Researcher: The target is a virion structural protein from an unclassified Caudoviricetes phage, possibly just one domain. Its site spans helices, strands and a loop.

Target sequence: MSWILATIVSTGAIGELPVVKEEEVSVSSIEVCRAIIDQHSSLYTRNNWNISYHRGDNSELHVINTNRTTKIIFVCKEKK

Starting antibody Fv: VH: QVQLQESGPGLVAPSQSLSITCTVSGFSLFFYFINWVRQPPGKGLEWLGMILLKIFIRYNSALKSRLSISKDNSKSQVFLKMNSLHTDDTARYYCARDENNSFGYWGQGTTLTVSS VL: DIVLTQSPASLSASVGETVTITCRASGNIDNELAWYQQKQGKSPQLLVYSASNLADGVPSRFSGSGSGTQYSLKINSLQPEDFGSYYCQHSFSFPYTFGGGTKLEIK

The two are predicted to dock like this:
């Protein structure tokens, strides 16, 4: 079983077509992936970004900056 | 212990390119914003840009066409590249880590002189 | 881009005096403002974050205040080690910007 941390960055003014970039990083387990997400959650909270776990799932973090021009999604996926 | 250290070429001719490396220790680059700031001799501080993710980088608006920021998490290094150097680019260049939405840890800086 | 206008550009004061440095933003920055001290030949050091929070290890004679577009750094009972330059910086939106700086000289 292998796992990935997928990161999706969407930038642009509200109501306009966003610029979207994506990245995947291999991780050794779901527990490692969730730990990485939790550290990012702490970083964004300390920097006054709005965070939420999608439907309470600690494997999917949604982050929006205070002026709502940037959204970042971190999600753990099982893949091979 | 959190540390950042800049290294660069020191002296570069006009129209050439600059590459400065920020080497960090005591924390993982994967989880922190790294900012670049420069200061011309006797002048104020100028924010150049930041990187958090390979896909999340922001630049000073006036310098965006000449700047490139990248990193290598496995080497604990962040890179600042600047093209088409002018004598006005002569400055001390710093890297800094964010702390509470501010720059809590700074390197000692490295001086770049652009001179013919 | 948000422009930070710092005043005064320079000042001289005696040990024991109280000084205030101001930073005016060209638009609302919602308390996302930091203050830095820089001694000659050294890297900047964070004094205040989020407009009014003192960074760890900063003496209580320093205080930050303000809201919206108007911010201040106050230094009570100046000490000889307070000599240097002071900068404000916002982190409300990209790009981040610094104020022009204030040079404080101690008589």
């Amino acid at each position: 079983m292998s796992w990935i941390l997928a990161t999706i960055v969407s930038t642009g003014a509200i109501g306009e077509l966003p610029v979207v970039k994506e990245e995947e990083v291999s991780v050794s387990s779901i527990e490692v992936c969730r730990a990485i997400i939790d550290q990012h959650s702490s970083l964004y909270t300390r920097n006054n970004w709005n965070i939420s776990y999608h439907r309470g799932d600690n494997s999917e973090l949604h982050v929006i900056n205070t002026n709502r021009t940037t959204k970042i999604i971190f999600v753990c996926k099982e893949k091979k | 212990q959190v540390q950042l250290q800049e290294s660069g070429p020191g002296l570069v001719a006009p129209s050439q390119s600059l590459s400065i490396t920020c080497t960090v220790s005591g924390f993982s680059l994967f989880f922190y914003f790294i900012n670049w700031v420069r200061q011309p001799p006797g002048k104020g501080l100028e924010w150049l840009g930041m990187i958090l993710l390979k896909i999340f980088i922001r630049y000073n608006s006036a310098l965006k066409s000449r700047l490139s920021i990248s990193k290598d998490n496995s080497k604990s290094q962040v890179f600042l590249k600047m093209n088409s150097l002018h004598t006005d680019d002569t400055a001390r260049y710093y890297c800094a880590r964010d702390e509470n939405n501010s720059f809590g840890y700074w390197g000692q800086g490295t001086t770049l002189t652009v001179s013919s | 881009d948000i422009v930070l206008t710092q005043s005064p550009a320079s000042l001289s004061a005696s040990v024991g005096e109280t000084v205030t440095i101001t930073c005016r933003a060209s638009g609302n920055i919602d308390n996302e403002l930091a203050w830095y001290q820089q001694k000659q030949g050294k890297s900047p050091q964070l004094l205040v974050y989020s407009a009014s929070n003192l960074a760890d290890g900063v003496p209580s004679r320093f205080s930050g205040s303000g809201s919206g577009t108007q911010y201040s750094l106050k230094i009570n009972s100046l000490q000889p080690e307070d000599f240097g330059s002071y900068y404000c910086q916002h982190s409300f939106s990209f790009p981040y910007t610094f104020g022009g700086g204030t040079k404080l000289e101690i008589k």

Modeller: Every structure and binding effect here is computed, not measured. Antibody residues are labelled VH or VL and numbered sequentially along each chain; unlabelled residues are the target's.

Researcher: What about VH p.Asn100Tyr + VL p.Ser93Leu? VH Asn100 grazes Arg46 and Asn47, and VL Ser93 grazes Asn67.

Modeller: The pair comes out ahead of the start in the prediction and becomes the best design so far. Both new side chains still only brush those partners, but VL Phe92 gains a backbone hydrogen bond to Asn67. The loop may settle better, though neither change alone can be credited.

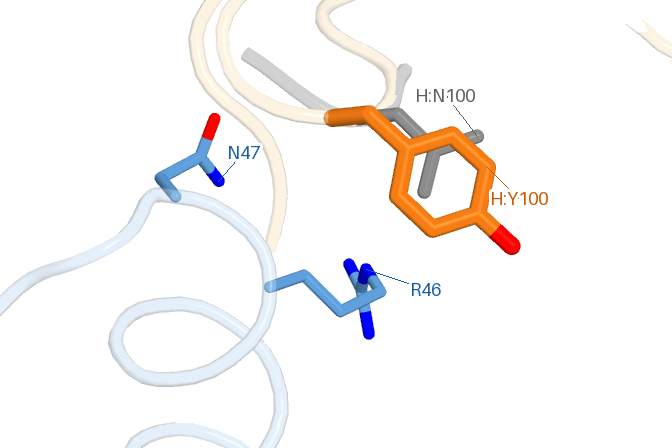
VH p.Asn100Tyr beside Arg46 and Asn47, with the old side chain gray, the new one orange and target residues blue. In every panel, a dashed line is a polar contact in that particular model; the discussion ignores those that don't recur across predictions.

Researcher: From there, VH p.Phe31Asn + VH p.Phe33Arg + VL p.Glu32Trp? VH Phe31 rests against Ile36, Gln39 and His40, VH Phe33 against Tyr44 and Asn47, and VL Glu32 skims Asn48.

Modeller: It is predicted to bind far worse, with no reliable pose. Replacing rings with polar groups probably forfeits packing along the helix.

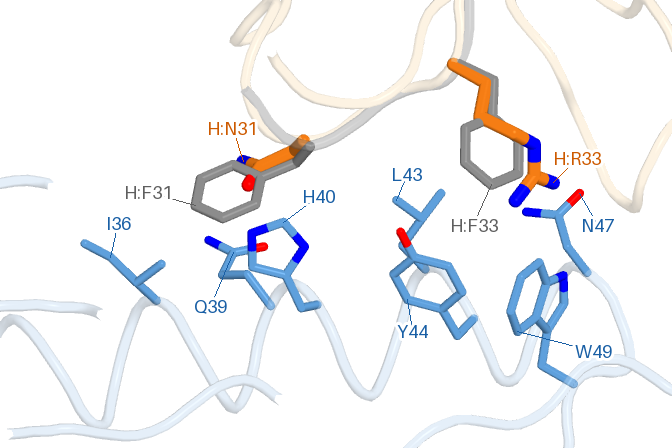
VH p.Phe31Asn + VH p.Phe33Arg on the earlier pose, near Ile36, His40 and Tyr44.

Researcher: And VH p.Leu53Pro + VL p.Leu93Ile? VH Leu53 meets Ile72, while VL Leu93 hardly reaches Asn67.

Modeller: The calculation strongly disfavors it and finds no convincing placement. Proline may distort CDR-H2 and withdraw a nonpolar contact.

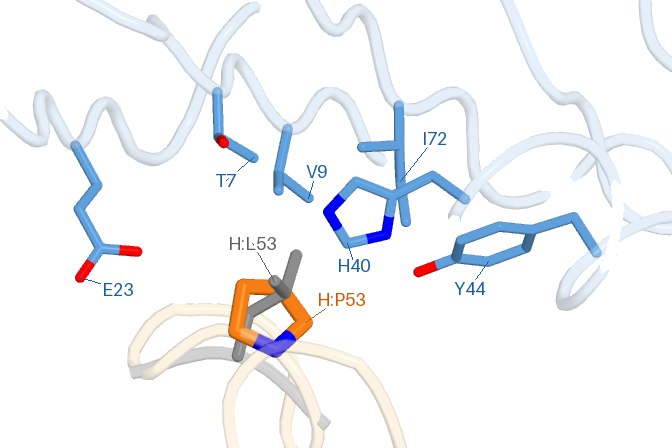
VH p.Leu53Pro near Tyr44 and Ile72.

Researcher: How does VH p.Asn101Leu + VL p.Leu93Ser fare? VH Asn101 lies against Asn47, bonding to it through its own backbone; VL Leu93 brushes Asn67.

Modeller: It comes out far behind in the prediction, its pose uncertain. Serine was compatible with the starting pose, so I suspect leucine suits the polar surroundings of Asn47 poorly.

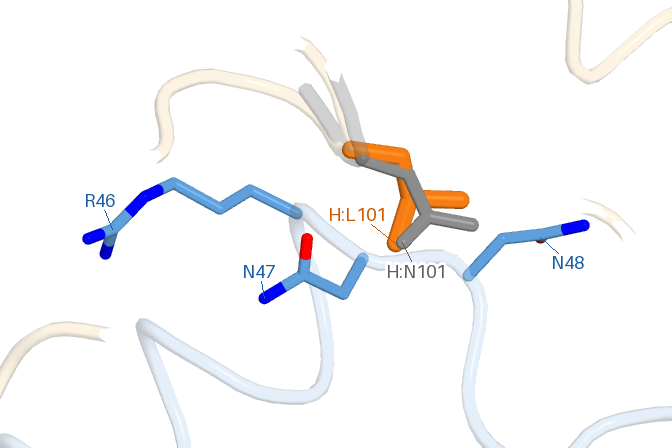
VH p.Asn101Leu beside Arg46, Asn47 and Asn48.

Researcher: Take VH p.Phe30Tyr + VH p.Phe33Ile. VH Phe30 contacts Leu5 and Ile36; VH Phe33 contacts Tyr44 and Asn47.

Modeller: This is predicted to bind better, and both changes carry forward. VH Tyr30 sits against His40, while VH Ile33 only grazes Asn47. VH Leu53 reaches Phe74, VH Tyr100 leans on Arg46, and VH Asn101 bonds to Asn47's backbone. Those gains may outweigh losing the bond from VL Phe92 to Asn67.

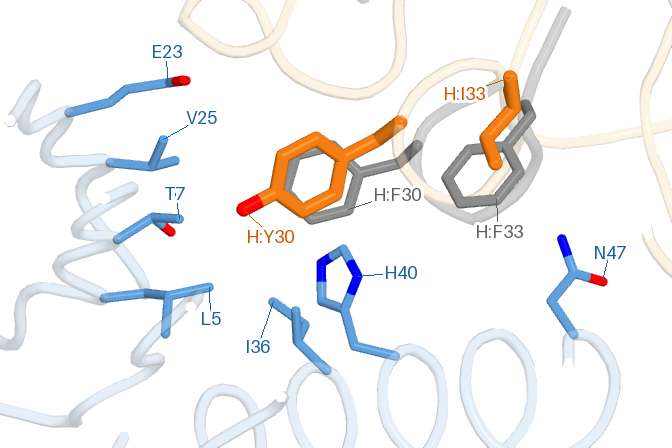
VH p.Phe30Tyr + VH p.Phe33Ile near Leu5, Ile36, His40 and Asn47.

Researcher: Then VH p.Leu52Phe + VH p.Leu53Asn + VL p.Phe94Met? The old residues touch Tyr44, Phe74 and Arg68, respectively.

Modeller: Predicted binding is far worse, and no dependable pose emerges. Asparagine is probably a poor partner for Phe74's ring, though either other change could contribute.

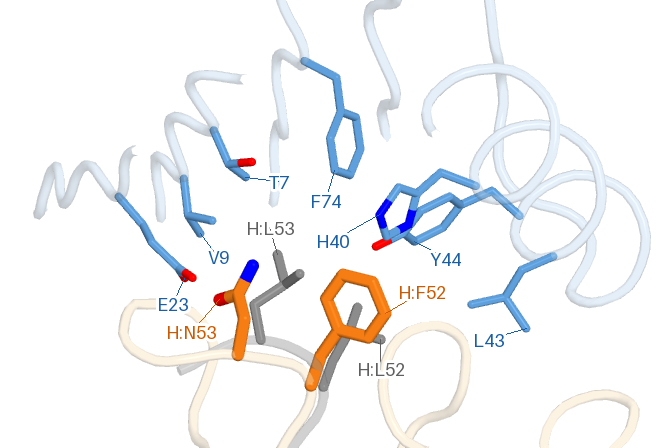
VH p.Leu52Phe + VH p.Leu53Asn on the earlier pose, near Tyr44 and Phe74.

Researcher: What of VH p.Tyr100Gly + VL p.Phe92Asp? VH Tyr100 covers Arg46 and makes a backbone hydrogen bond to Asn47; VL Phe92 rests on Asn67.

Modeller: It is heavily disfavored by the calculation, with no trustworthy arrangement. Both rings' packing is removed, and glycine may also loosen CDR-H3.

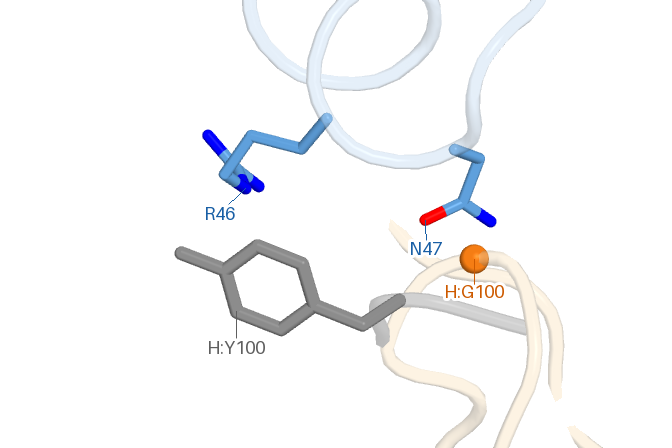
VH p.Tyr100Gly on the earlier pose, beside Arg46 and Asn47.

Researcher: Consider VH p.Asn101Leu + VL p.Phe94Tyr. VH Asn101 now hydrogen-bonds to Asn47's backbone and to Arg68, which VL Phe94 lies against.

Modeller: The prediction puts it far behind, without a settled pose. Leucine cannot make the amide's hydrogen bonds, which fits both rounds containing it, although neither isolates it.

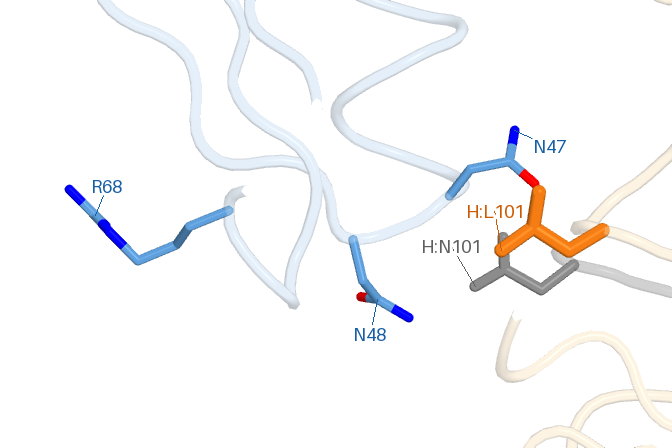
VH p.Asn101Leu near Asn47, Asn48 and Arg68.

Researcher: And VH p.Tyr32Leu + VH p.Glu99Ala + VL p.Phe92Ser? VH Tyr32 skims Leu43 and Arg46, VH Glu99 forms a salt bridge with Arg46, and VL Phe92 meets Asn67.

Modeller: That is predicted to bind much worse, and its placement is unresolved. Losing the charge partner for Arg46 is a plausible cause, as is losing the ring beside Asn67.

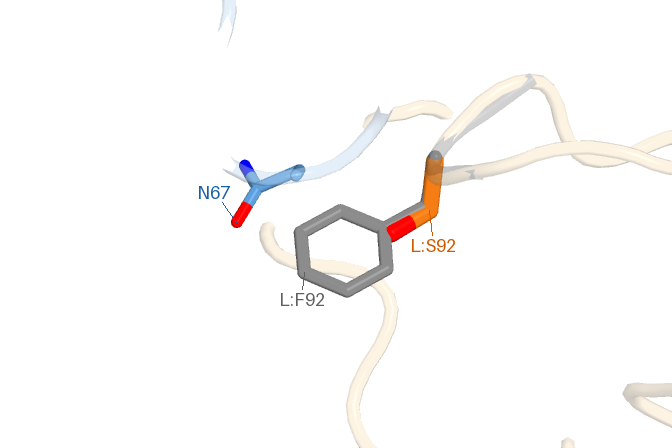
VL p.Phe92Ser on the earlier pose, beside Asn67.

Researcher: How about VH p.Ile33Phe + VH p.Phe56Leu + VH p.Glu99Asp? VH Ile33 grazes Asn47, VH Phe56 contacts Val9, Thr11 and Thr70, and VH Glu99 pairs with Arg46.

Modeller: It comes out far ahead in the prediction, becoming the best design so far. The restored VH Phe33 spans Leu43, Tyr44 and Asn47, and VH Leu56 meets Val9, Thr70 and Ile72. VH Asp99 keeps the salt bridge, packs against Arg46 and hydrogen-bonds to Asn47. VH Leu52 trades Tyr44 for Trp49, VH Tyr30 leaves His40, and VL Leu93 settles against Asn67. Fuller helix coverage and a shorter, better-placed acid may both help.

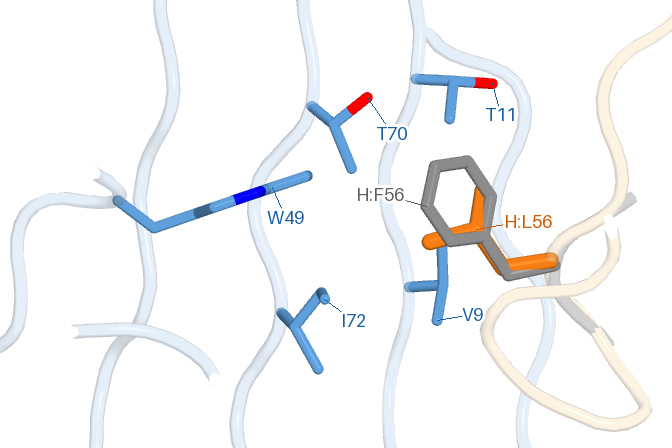
VH p.Phe56Leu among Val9, Thr11, Thr70 and Ile72.

Researcher: From that design, VH p.Tyr30Asp + VH p.Leu56Arg + VH p.Arg58Asn? VH Tyr30 touches Ile36, VH Leu56 touches Val9, Thr70 and Ile72, and VH Arg58 touches Thr11.

Modeller: The calculation disfavors it sharply and yields no credible pose. Charges facing largely nonpolar patches probably shed water without compensation.

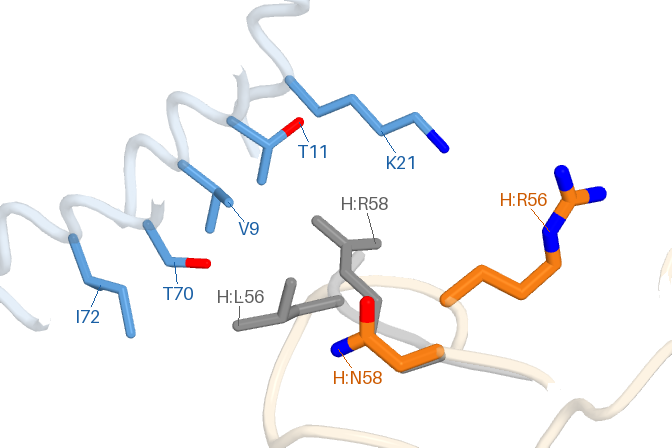
VH p.Leu56Arg + VH p.Arg58Asn on the earlier pose, near Val9, Thr11 and Ile72.

Researcher: What happens with VH p.Ile55Asn + VL p.Tyr96Asp? VH Ile55 lies across Thr7, Val9, Lys21, Glu22 and Glu23; VL Tyr96 packs against Arg68 and hydrogen-bonds to it.

Modeller: It falls far behind in the prediction. VH Asn55 keeps only Glu22, with a backbone hydrogen bond, and VL Asp96 forms a salt bridge with Arg68. The pose shifts, losing contacts with Phe74, Thr70 and Thr11. The new polar bonds apparently cannot repay the lost packing.

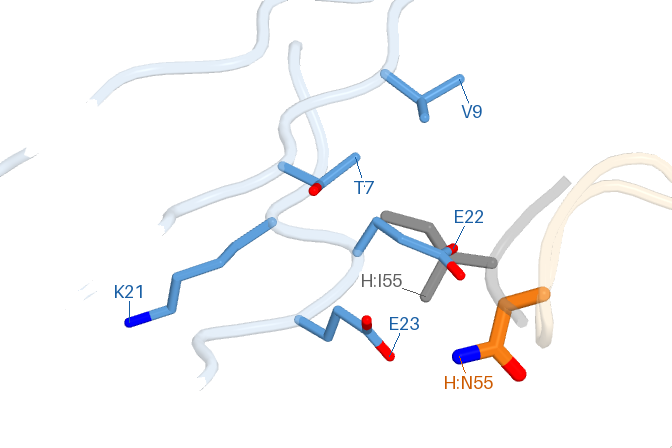
VH p.Ile55Asn near Thr7, Val9, Lys21, Glu22 and Glu23.

Researcher: And VH p.Phe31Trp + VH p.Leu53Phe? VH Phe31 contacts Ile36, Gln39 and His40; VH Leu53 contacts Ile72 and Phe74.

Modeller: Binding is predicted to be far worse, with no firm pose. Both stay hydrophobic but grow, so crowding is a possible explanation.

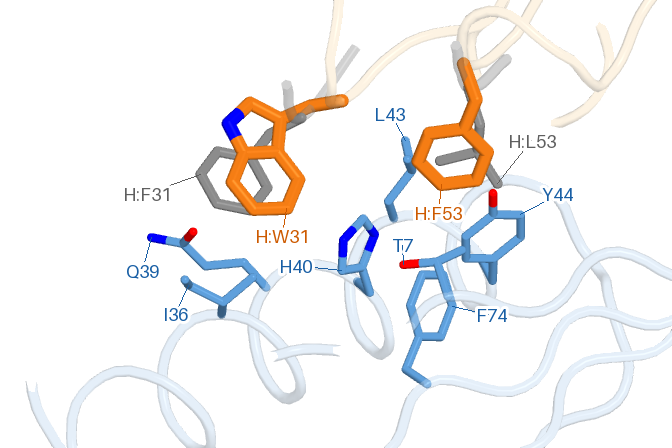
VH p.Phe31Trp + VH p.Leu53Phe near Ile36, His40 and Phe74.

Researcher: What about VH p.Tyr30Phe + VH p.Ile55Phe? VH Tyr30 rests on Ile36, and VH Ile55 on Thr7, Val9 and Lys21 through Glu23.

Modeller: The pair comes out behind in the prediction. VH Phe30 adds Leu5 and a backbone hydrogen bond to His40, while VH Phe55 loses Thr7. VH Leu52 swaps Trp49 for Leu43 and Tyr44, VH Lys54 gains Glu23, and VH Leu56 loses Thr70 and Ile72. The bulkier ring may displace CDR-H2, but these mixed contacts leave the cause open.

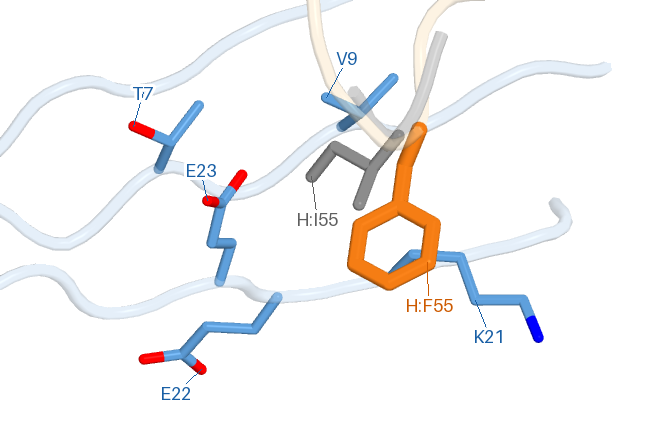
VH p.Ile55Phe near Thr7, Val9, Lys21, Glu22 and Glu23.

Researcher: And VH p.Phe31Trp + VH p.Leu53Gly + VH p.Ile55Ser? VH Phe31 faces Ile36, Gln39 and His40, VH Leu53 faces Ile72 and Phe74, and VH Ile55 spans the strands around Val9 and Glu22.

Modeller: It is strongly disfavored by the calculation, with no believable pose. Glycine and serine probably leave the strands uncovered, and tryptophan may again crowd the helix.

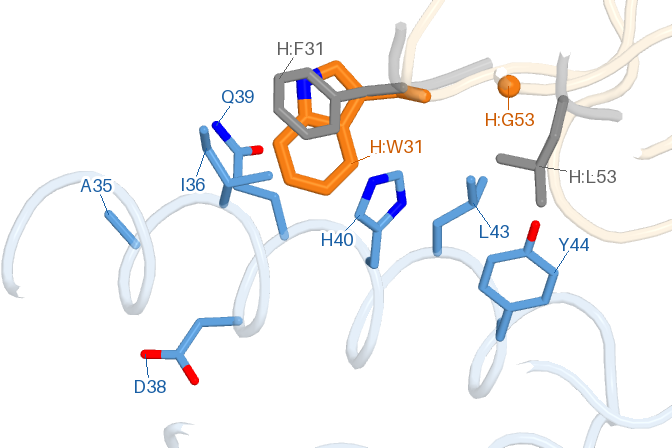
VH p.Phe31Trp + VH p.Leu53Gly on the earlier pose, near Ile36, Gln39 and His40.

Researcher: Which design is best overall?

Modeller: The one carrying VH p.Phe30Tyr + VH p.Phe56Leu + VH p.Glu99Asp + VH p.Asn100Tyr + VL p.Ser93Leu. It is predicted to bind far better than the start, with a confidently modelled interface.

Its sequence: VH: QVQLQESGPGLVAPSQSLSITCTVSGFSLYFYFINWVRQPPGKGLEWLGMILLKILIRYNSALKSRLSISKDNSKSQVFLKMNSLHTDDTARYYCARDDYNSFGYWGQGTTLTVSS VL: DIVLTQSPASLSASVGETVTITCRASGNIDNELAWYQQKQGKSPQLLVYSASNLADGVPSRFSGSGSGTQYSLKINSLQPEDFGSYYCQHSFLFPYTFGGGTKLEIK

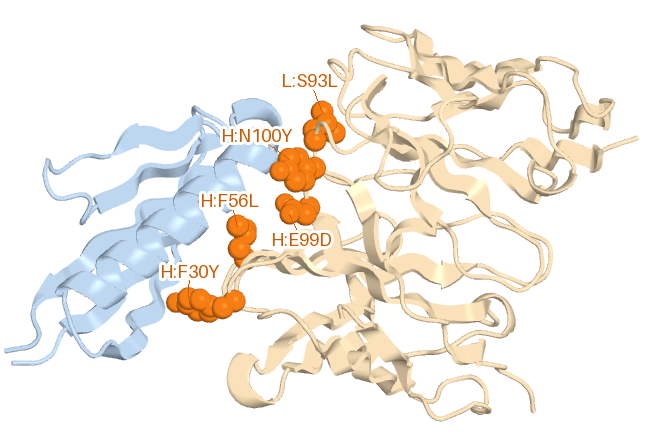
The final complex, target pale blue and binder pale orange, with side chains differing from the start as orange spheres.

Researcher: So what does this target want?

Modeller: The predictions favor aromatic side chains at VH 30, 31 and 33 along the helix from Ile36 to Asn47. They favor medium aliphatic ones at VH 52, 53, 55 and 56, covering Trp49 and the strands around Val9, Ile72 and Phe74. Arg46 and Asn47 suit VH Asp99, VH Tyr100 and VH Asn101, combining charge, packing and hydrogen bonds. Asn67 and Arg68 suit VL Phe92, VL Leu93, VL Phe94 and VL Tyr96, with VL Glu32 supplying a salt bridge to Arg68.

Since changes always come in groups, single-position preferences remain inferences. The calculations argue against polar, tiny or bulkier replacements for those CDR-H2 aliphatics, proline at VH 53, tryptophan at VH 31, leucine at VH 101, and removing the acid at VH 99.